# Designing a minibinder against RluF

The target is the dual-specificity RNA pseudouridine synthase RluF from Chitinibacteraceae.

Target sequence: MTQELIRLSKRMVELGLCSRREADELIELGRVTVDGQVVDQLGSRVTLTQKVAVQAVKMQLHKQPDRVTLLLNKPVAYAAWPEAEGEAWQTLLNTEHRDVSDRTGFVLLKKALPHLQVPCGLDSAAQGLLVLTQDTRLQRSLATELEQEYLLWFDGELSAESLKLMNSRTKFDGAVLKPYKITRQSDQQLRIVLRAAIPDFLPALCESVGIQMRSCKRIRIGRIGLASLPEGQWRFLQSNERF

Starting minibinder: GEEERRERRYRRFARELREEVEREVPDMTPAERETLERFVRLARSQSDSKRRRLGRYILAYLQSQADRRQ

All structures and binding changes here are computer predictions, not laboratory measurements.

1. What do methionine in place of the binder's Thr35 and phenylalanine in place of Arg56 do? They are expected to reduce affinity sharply. Thr35 only grazes the target's Val76 and Ala77, while Arg56 forms a salt bridge with its Glu207, which phenylalanine cannot do. The variant has no reliable placement on the target, and the starting design stays.

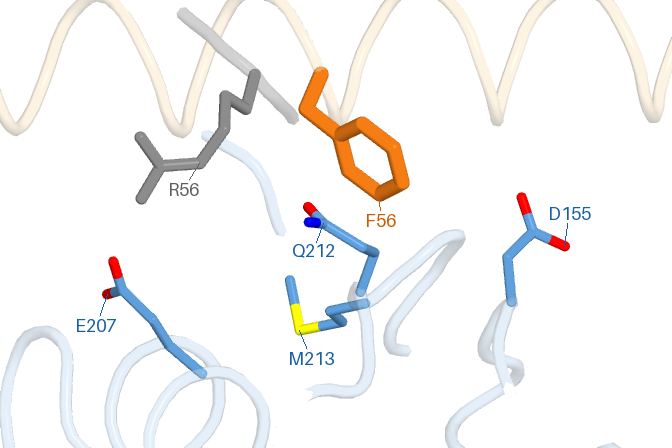
Phenylalanine in place of Arg56 near the target's Glu207 and Gln212, with the old side chain gray, the new one orange and target residues blue. Here and below, any dashes link polar atoms that lie close in one sampled model; the description keeps to bonds found in a majority of the models.

2. How does the binder fare with glycine in place of Arg38 and methionine in place of Arg53? The modelled interaction gets much weaker, with no dependable binding arrangement. Arg38, on the binder's second helix, lies against the target's Ala77 and Tyr78 and pairs with Glu87. Arg53, on the third helix, covers the target's Pro203 and Ala204 and pairs with Glu207. Both charges disappear, and glycine may also loosen the helix.

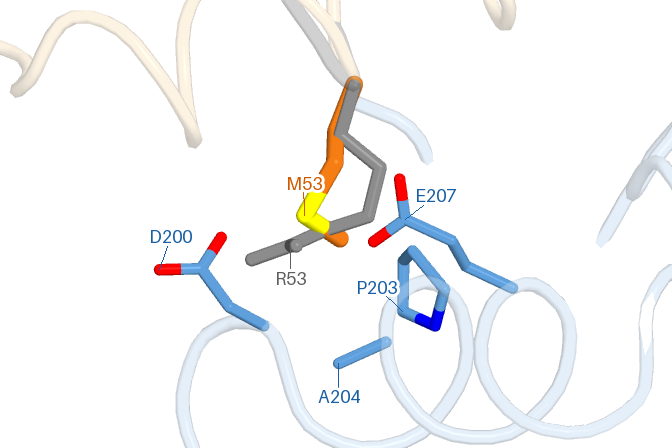
Methionine in place of Arg53, overlaid on the earlier pose, by the target's Pro203 and Glu207.

3. What about tryptophan in place of Phe39 and glutamine in place of Tyr57? The pair is predicted to be strongly deleterious, leaving the binder's position uncertain. Phe39 nestles against the target's Val76, Ala77, Ser124 and Ala125, while Tyr57 rests on Ala125 and Met213. Tryptophan may be too bulky for the first site, or glutamine too polar for the second.

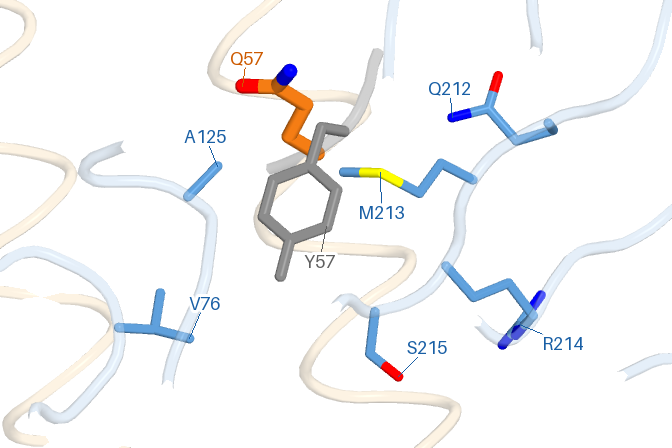
Glutamine in place of Tyr57 near the target's Ala125 and Met213.

4. Can the second helix take glutamate in place of Arg38, histidine in place of Phe39 and valine in place of Leu42? This is predicted to be very harmful, and no trustworthy complex emerges. All three original residues touch the target's Ala77. The replacements plausibly make that surface smaller and more polar, and put a negative charge where the target's Glu87 had a positive partner.

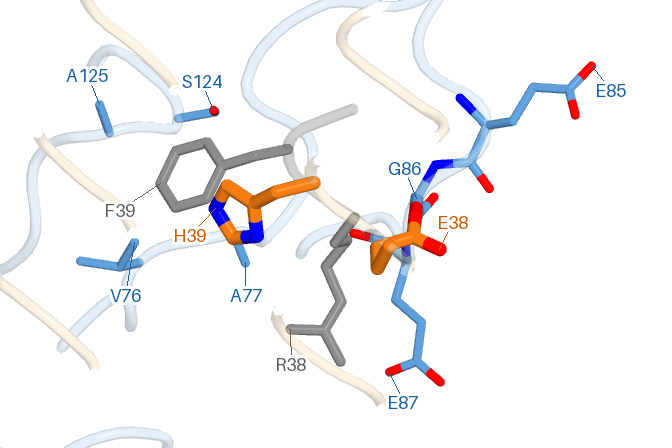
Histidine in place of Phe39 and glutamate in place of Arg38, with the target's Ala77, Glu87 and Ser124.

5. What follows from phenylalanine in place of both Tyr57 and Ala60? The modelled interaction gets stronger, making this the best design so far. Phe57 gives up tyrosine's hydrogen bond to the target's Ala125 backbone but still rests on Ala125 and Met213. Phe60 lies against the target's Asp155 and Arg214, whereas alanine touched Gln212 and made a backbone hydrogen bond to Arg214. The binder's Arg52 takes over from Arg56 at the target's Glu207, and Arg38 loses its salt bridge. Added nonpolar contact may outweigh these losses.

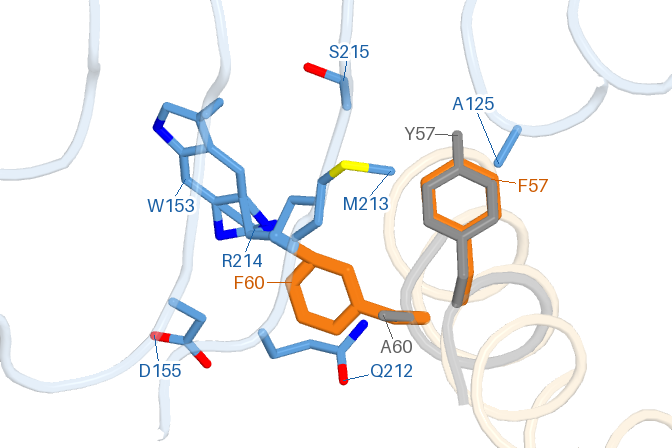
Phenylalanine in place of Tyr57 and Ala60, with the target's Ala125, Asp155, Met213 and Arg214.

6. What happens with leucine in place of Glu20 and alanine in place of Phe60? The combination is predicted to be beneficial and is carried forward. Position 20, on the first helix, makes no lasting target contact with either residue. Ala60 fits against the target's Gln212 and Arg214, and Arg56 reclaims Glu207 from Arg52. The ring at 60 is evidently dispensable here, though the contacts do not show which replacement brings the gain.

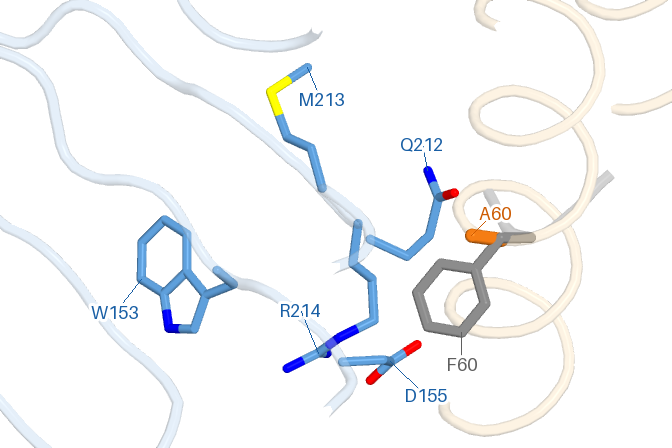
Alanine in place of Phe60 near the target's Gln212 and Arg214.

7. How about lysine in place of Gln46, glutamate in place of Ala60 and tryptophan in place of Tyr61? These are expected to reduce affinity greatly, and the binder cannot be placed with confidence. Gln46 is a loop residue without a regular target partner. Glutamate at 60 could be repelled by the target's Asp155, and tryptophan could crowd the target's Val76, where Tyr61 rests.

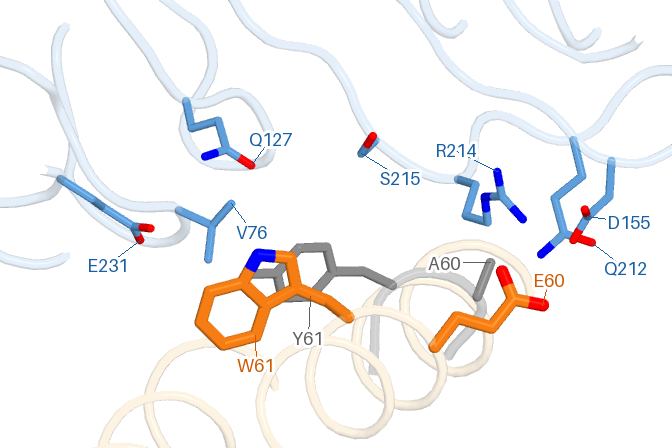
Tryptophan in place of Tyr61 and glutamate in place of Ala60, with the target's Val76, Asp155 and Arg214.

8. What comes of arginine in place of both Ser49 and Lys50, with alanine in place of Gln63? The set is expected to enhance affinity and becomes the best design so far. Lys50 pairs with the target's Asp200, while Arg50 lies against that residue and forms salt bridges with both it and Asp173. Arginine's broad charged tip suits neighboring carboxylates. This is a likely explanation, since positions 49 and 63 have no persistent target contacts, but it is not tested alone.

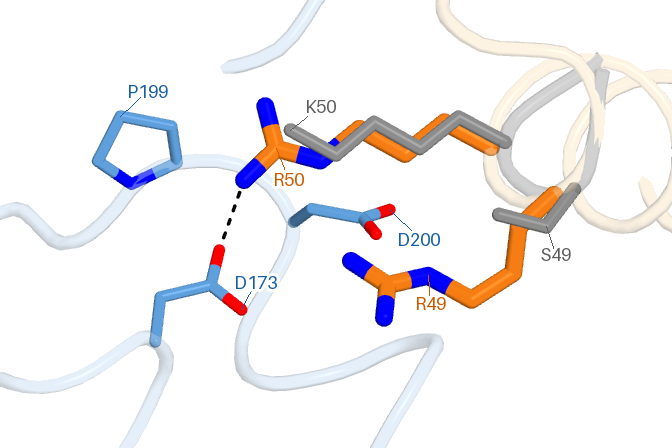
Arginine in place of Lys50 and Ser49, with the target's Asp173, Pro199 and Asp200.

9. What is the effect of methionine in place of both Leu42 and Arg53? It is predicted to be harmful, so the previous design stands. Met42 touches the target's Ser124 instead of Ala77. Met53 still reaches the target's Pro203 but loses Ala204 and arginine's salt bridges with Asp200 and Glu207. Arg50 also lets go of the target's Asp173. Nonpolar contact alone seems a poor substitute on this acidic patch.

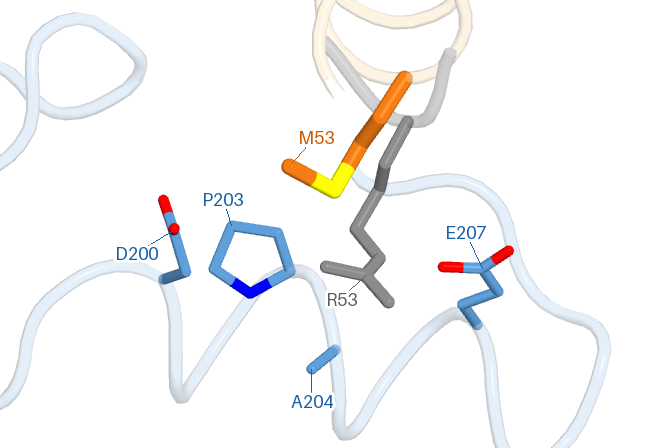
Methionine in place of Arg53 near the target's Asp200, Pro203 and Glu207.

10. Where do glutamine in place of Arg50 and aspartate in place of Ala60 lead? The modelled interaction becomes far weaker. Gln50 still touches the target's Asp200 but forms no salt bridge there or with Asp173. Asp60 sits near the target's like-charged Asp155, and the binder's Phe39 and Ser64 lose contact with the target's Ala125 and Arg214, respectively. Lost attraction and new repulsion may both contribute.

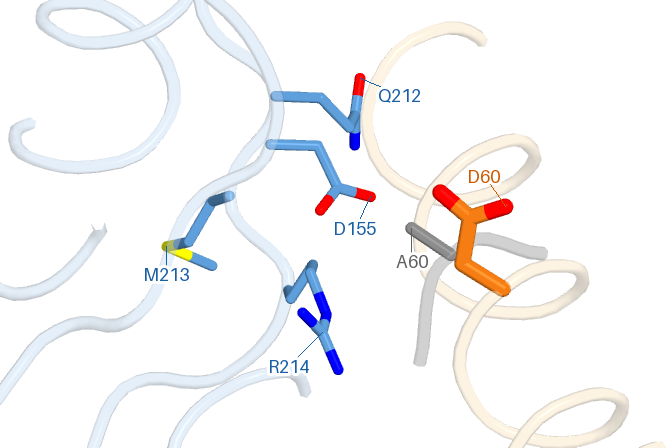
Aspartate in place of Ala60 near the target's Asp155 and Gln212.

11. What if the binder has glutamate in place of Leu42 and lysine in place of Arg68? The result is predicted to be highly deleterious, and the binder docks differently. Leu42 rests on the target's Ala77 and Arg68 sits near its like-charged Arg214, but neither new residue holds a target contact. A carboxylate is probably ill suited to the nonpolar Ala77 site.

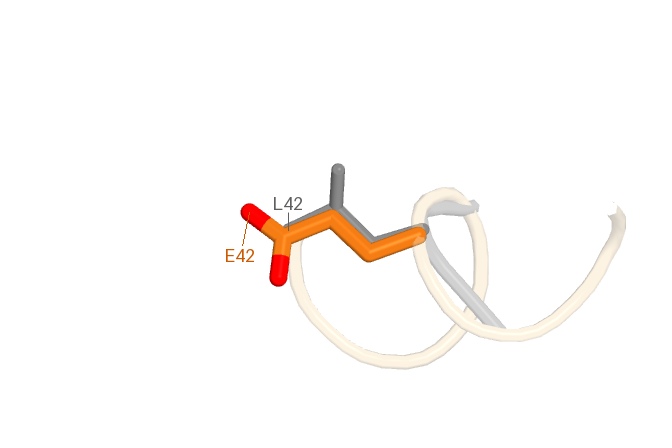
Glutamate in place of Leu42, with the old binder overlaid on the new pose and no target residue near enough to draw.

12. How do phenylalanine in place of Arg38 and glutamate in place of Arg49 play out? Expected affinity falls steeply, and the binder shifts. Phe38 does not keep arginine's contacts with the target's Ala77 and Tyr78, while Leu42 and Ala60 also lose their partners. Position 49 has no steady contact either way, but a negative charge beside Arg50 may be unwelcome so near the target's acidic patch.

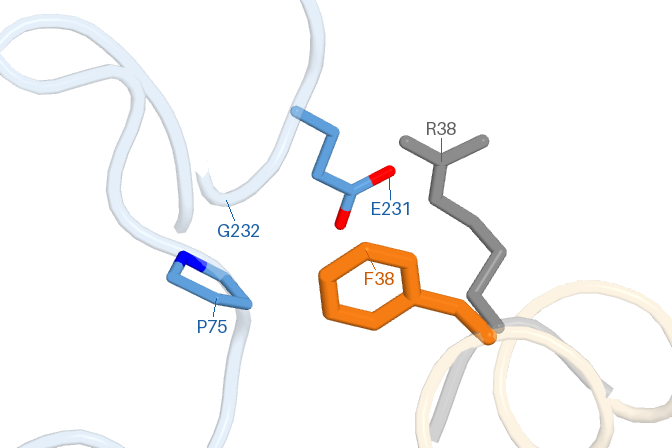
Phenylalanine in place of Arg38, with the old binder overlaid on the new pose, near the target's Pro75, Glu231 and Gly232.

13. What results from tyrosine in place of Phe57 and glutamine in place of Ala63? The modelled interaction gets weaker. Tyr57 keeps the ring's contacts with the target's Ala125, Met213 and Arg214 and regains the hydrogen bond to the Ala125 backbone. Gln63 brushes the target's Arg214. These contacts do not explain the decline, but an extra hydrogen bond clearly does not guarantee a better prediction.

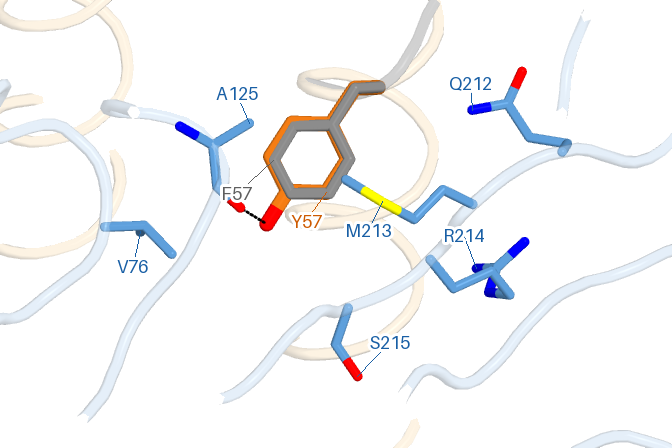
Tyrosine in place of Phe57 near the target's Ala125, Met213 and Arg214.

14. What about tryptophan in place of Thr35, histidine in place of Arg53 and valine in place of Phe57? Together they are predicted to be severely harmful, with no credible bound position. Tryptophan adds bulk near the target's Val76, mostly neutral histidine is a poor partner for its Asp200 and Glu207, and valine offers less surface to its Met213. Any of these could matter.

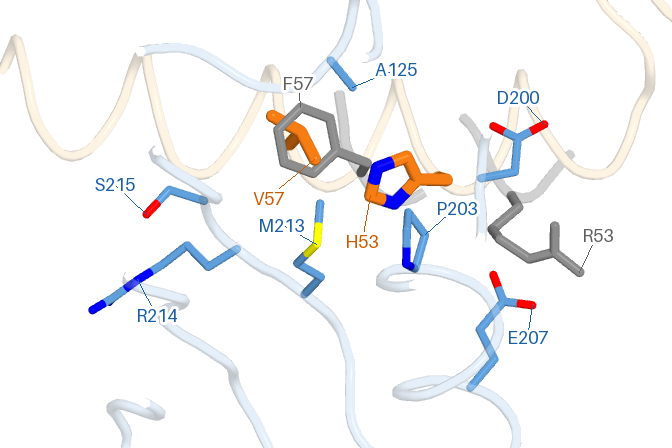
Histidine in place of Arg53 and valine in place of Phe57, with the target's Asp200, Glu207 and Met213.

15. How does the design respond to alanine in place of Phe39, valine in place of Leu54 and phenylalanine in place of Arg56? A large drop in affinity is expected. Ala39 merely skims the target's Ala77, and Val54 loses leucine's light touch on Ser124 and Ala125. Phe56 trades the Glu207 salt bridge for a glancing contact with the target's Gln212. Arg38 and Phe57 gain contacts with the target's Val76, which apparently cannot compensate.

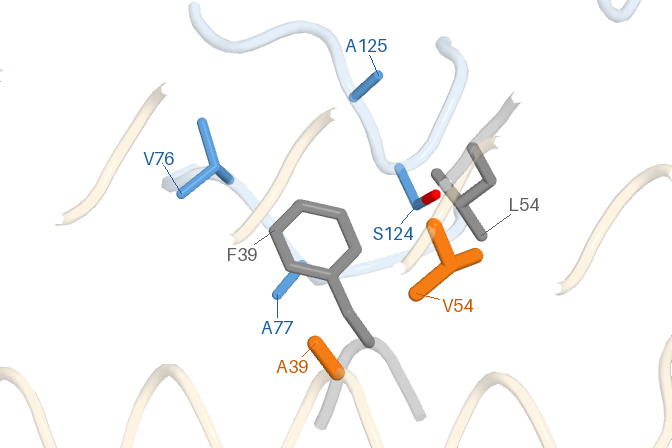
Alanine in place of Phe39 and valine in place of Leu54, with the target's Ala77, Ser124 and Ala125.

16. What do histidine in place of Arg56, leucine in place of Phe57 and isoleucine in place of Arg68 bring? They are predicted to be very deleterious, and the complex is no longer well defined. Removing a positive charge near the target's Arg214 might seem useful, but the variant also gives up Glu207's arginine partner at 56 and the ring against the target's Met213.

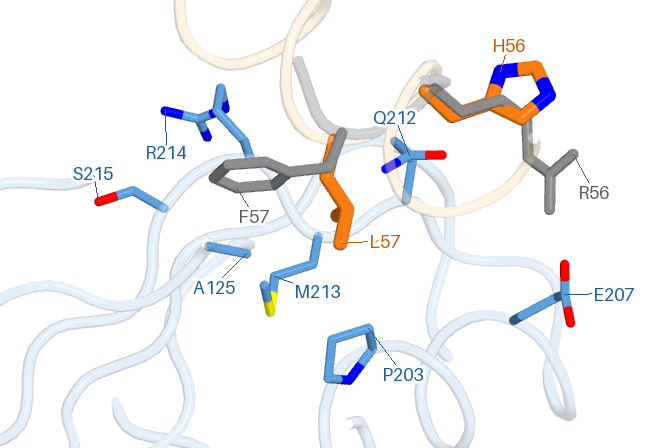
Leucine in place of Phe57 and histidine in place of Arg56, overlaid on the earlier pose, by the target's Glu207 and Met213.

17. What happens with leucine in place of Arg38 and aspartate in place of Ser64? The modelled interaction weakens greatly, even though Asp64 adds a salt bridge with the target's Arg214. Leu38 reaches the target's Ala77 but not Tyr78, and Leu42 and Ala60 lose contact with the target's Ala77 and Gln212, respectively. These losses may outweigh the new charge pair.

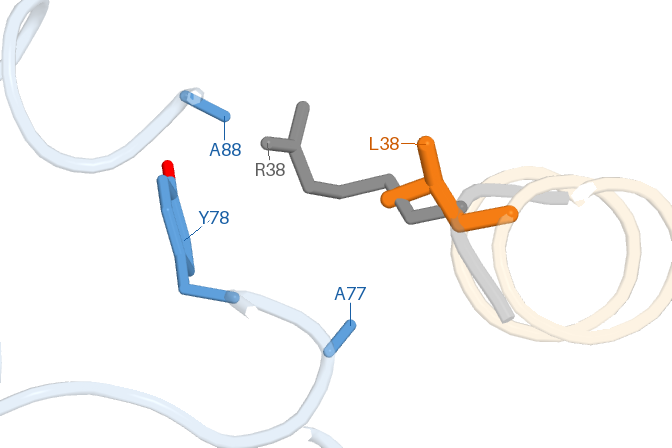
Leucine in place of Arg38 near the target's Ala77 and Tyr78.

The best design overall is variant 8, which carries Leu20, Arg49, Arg50, Phe57 and Ala63. It has a confidently modelled interface and is predicted to bind far better than the starting design.

Final sequence: GEEERRERRYRRFARELRELVEREVPDMTPAERETLERFVRLARSQSDRRRRRLGRFILAYLASQADRRQ

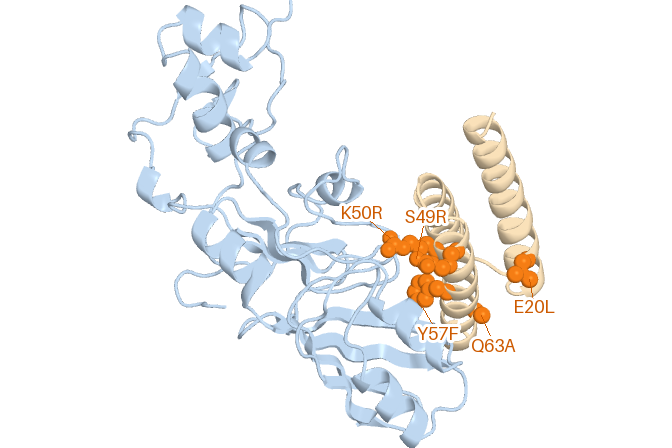
The final complex, with the target pale blue, the binder pale orange and side chains that differ from the start as orange spheres.

What does this target want? Every variant combines replacements, so preferences at single positions are inferences. On the binder's third helix, the predictions favor arginines at 50, 53 and 56, facing the target's Asp173, Asp200 and Glu207. They favor an aromatic ring at 57, with phenylalanine in the best design, against the target's Ala125, Met213 and Arg214. Alanine suffices at 60, beside Tyr61 on the target's Val76 and Ser64 on its Arg214. On the second helix, they favor Arg38, Phe39 and Leu42 around the target's Ala77.

The predictions disfavor removing those arginines, shrinking the rings at 39 and 57, and placing acidic side chains at 42 or 60. A new hydrogen bond or salt bridge is not enough by itself: the favored designs keep both the nonpolar contacts around the target's Ala77 and Ala125 and the positive charges facing its acidic patch.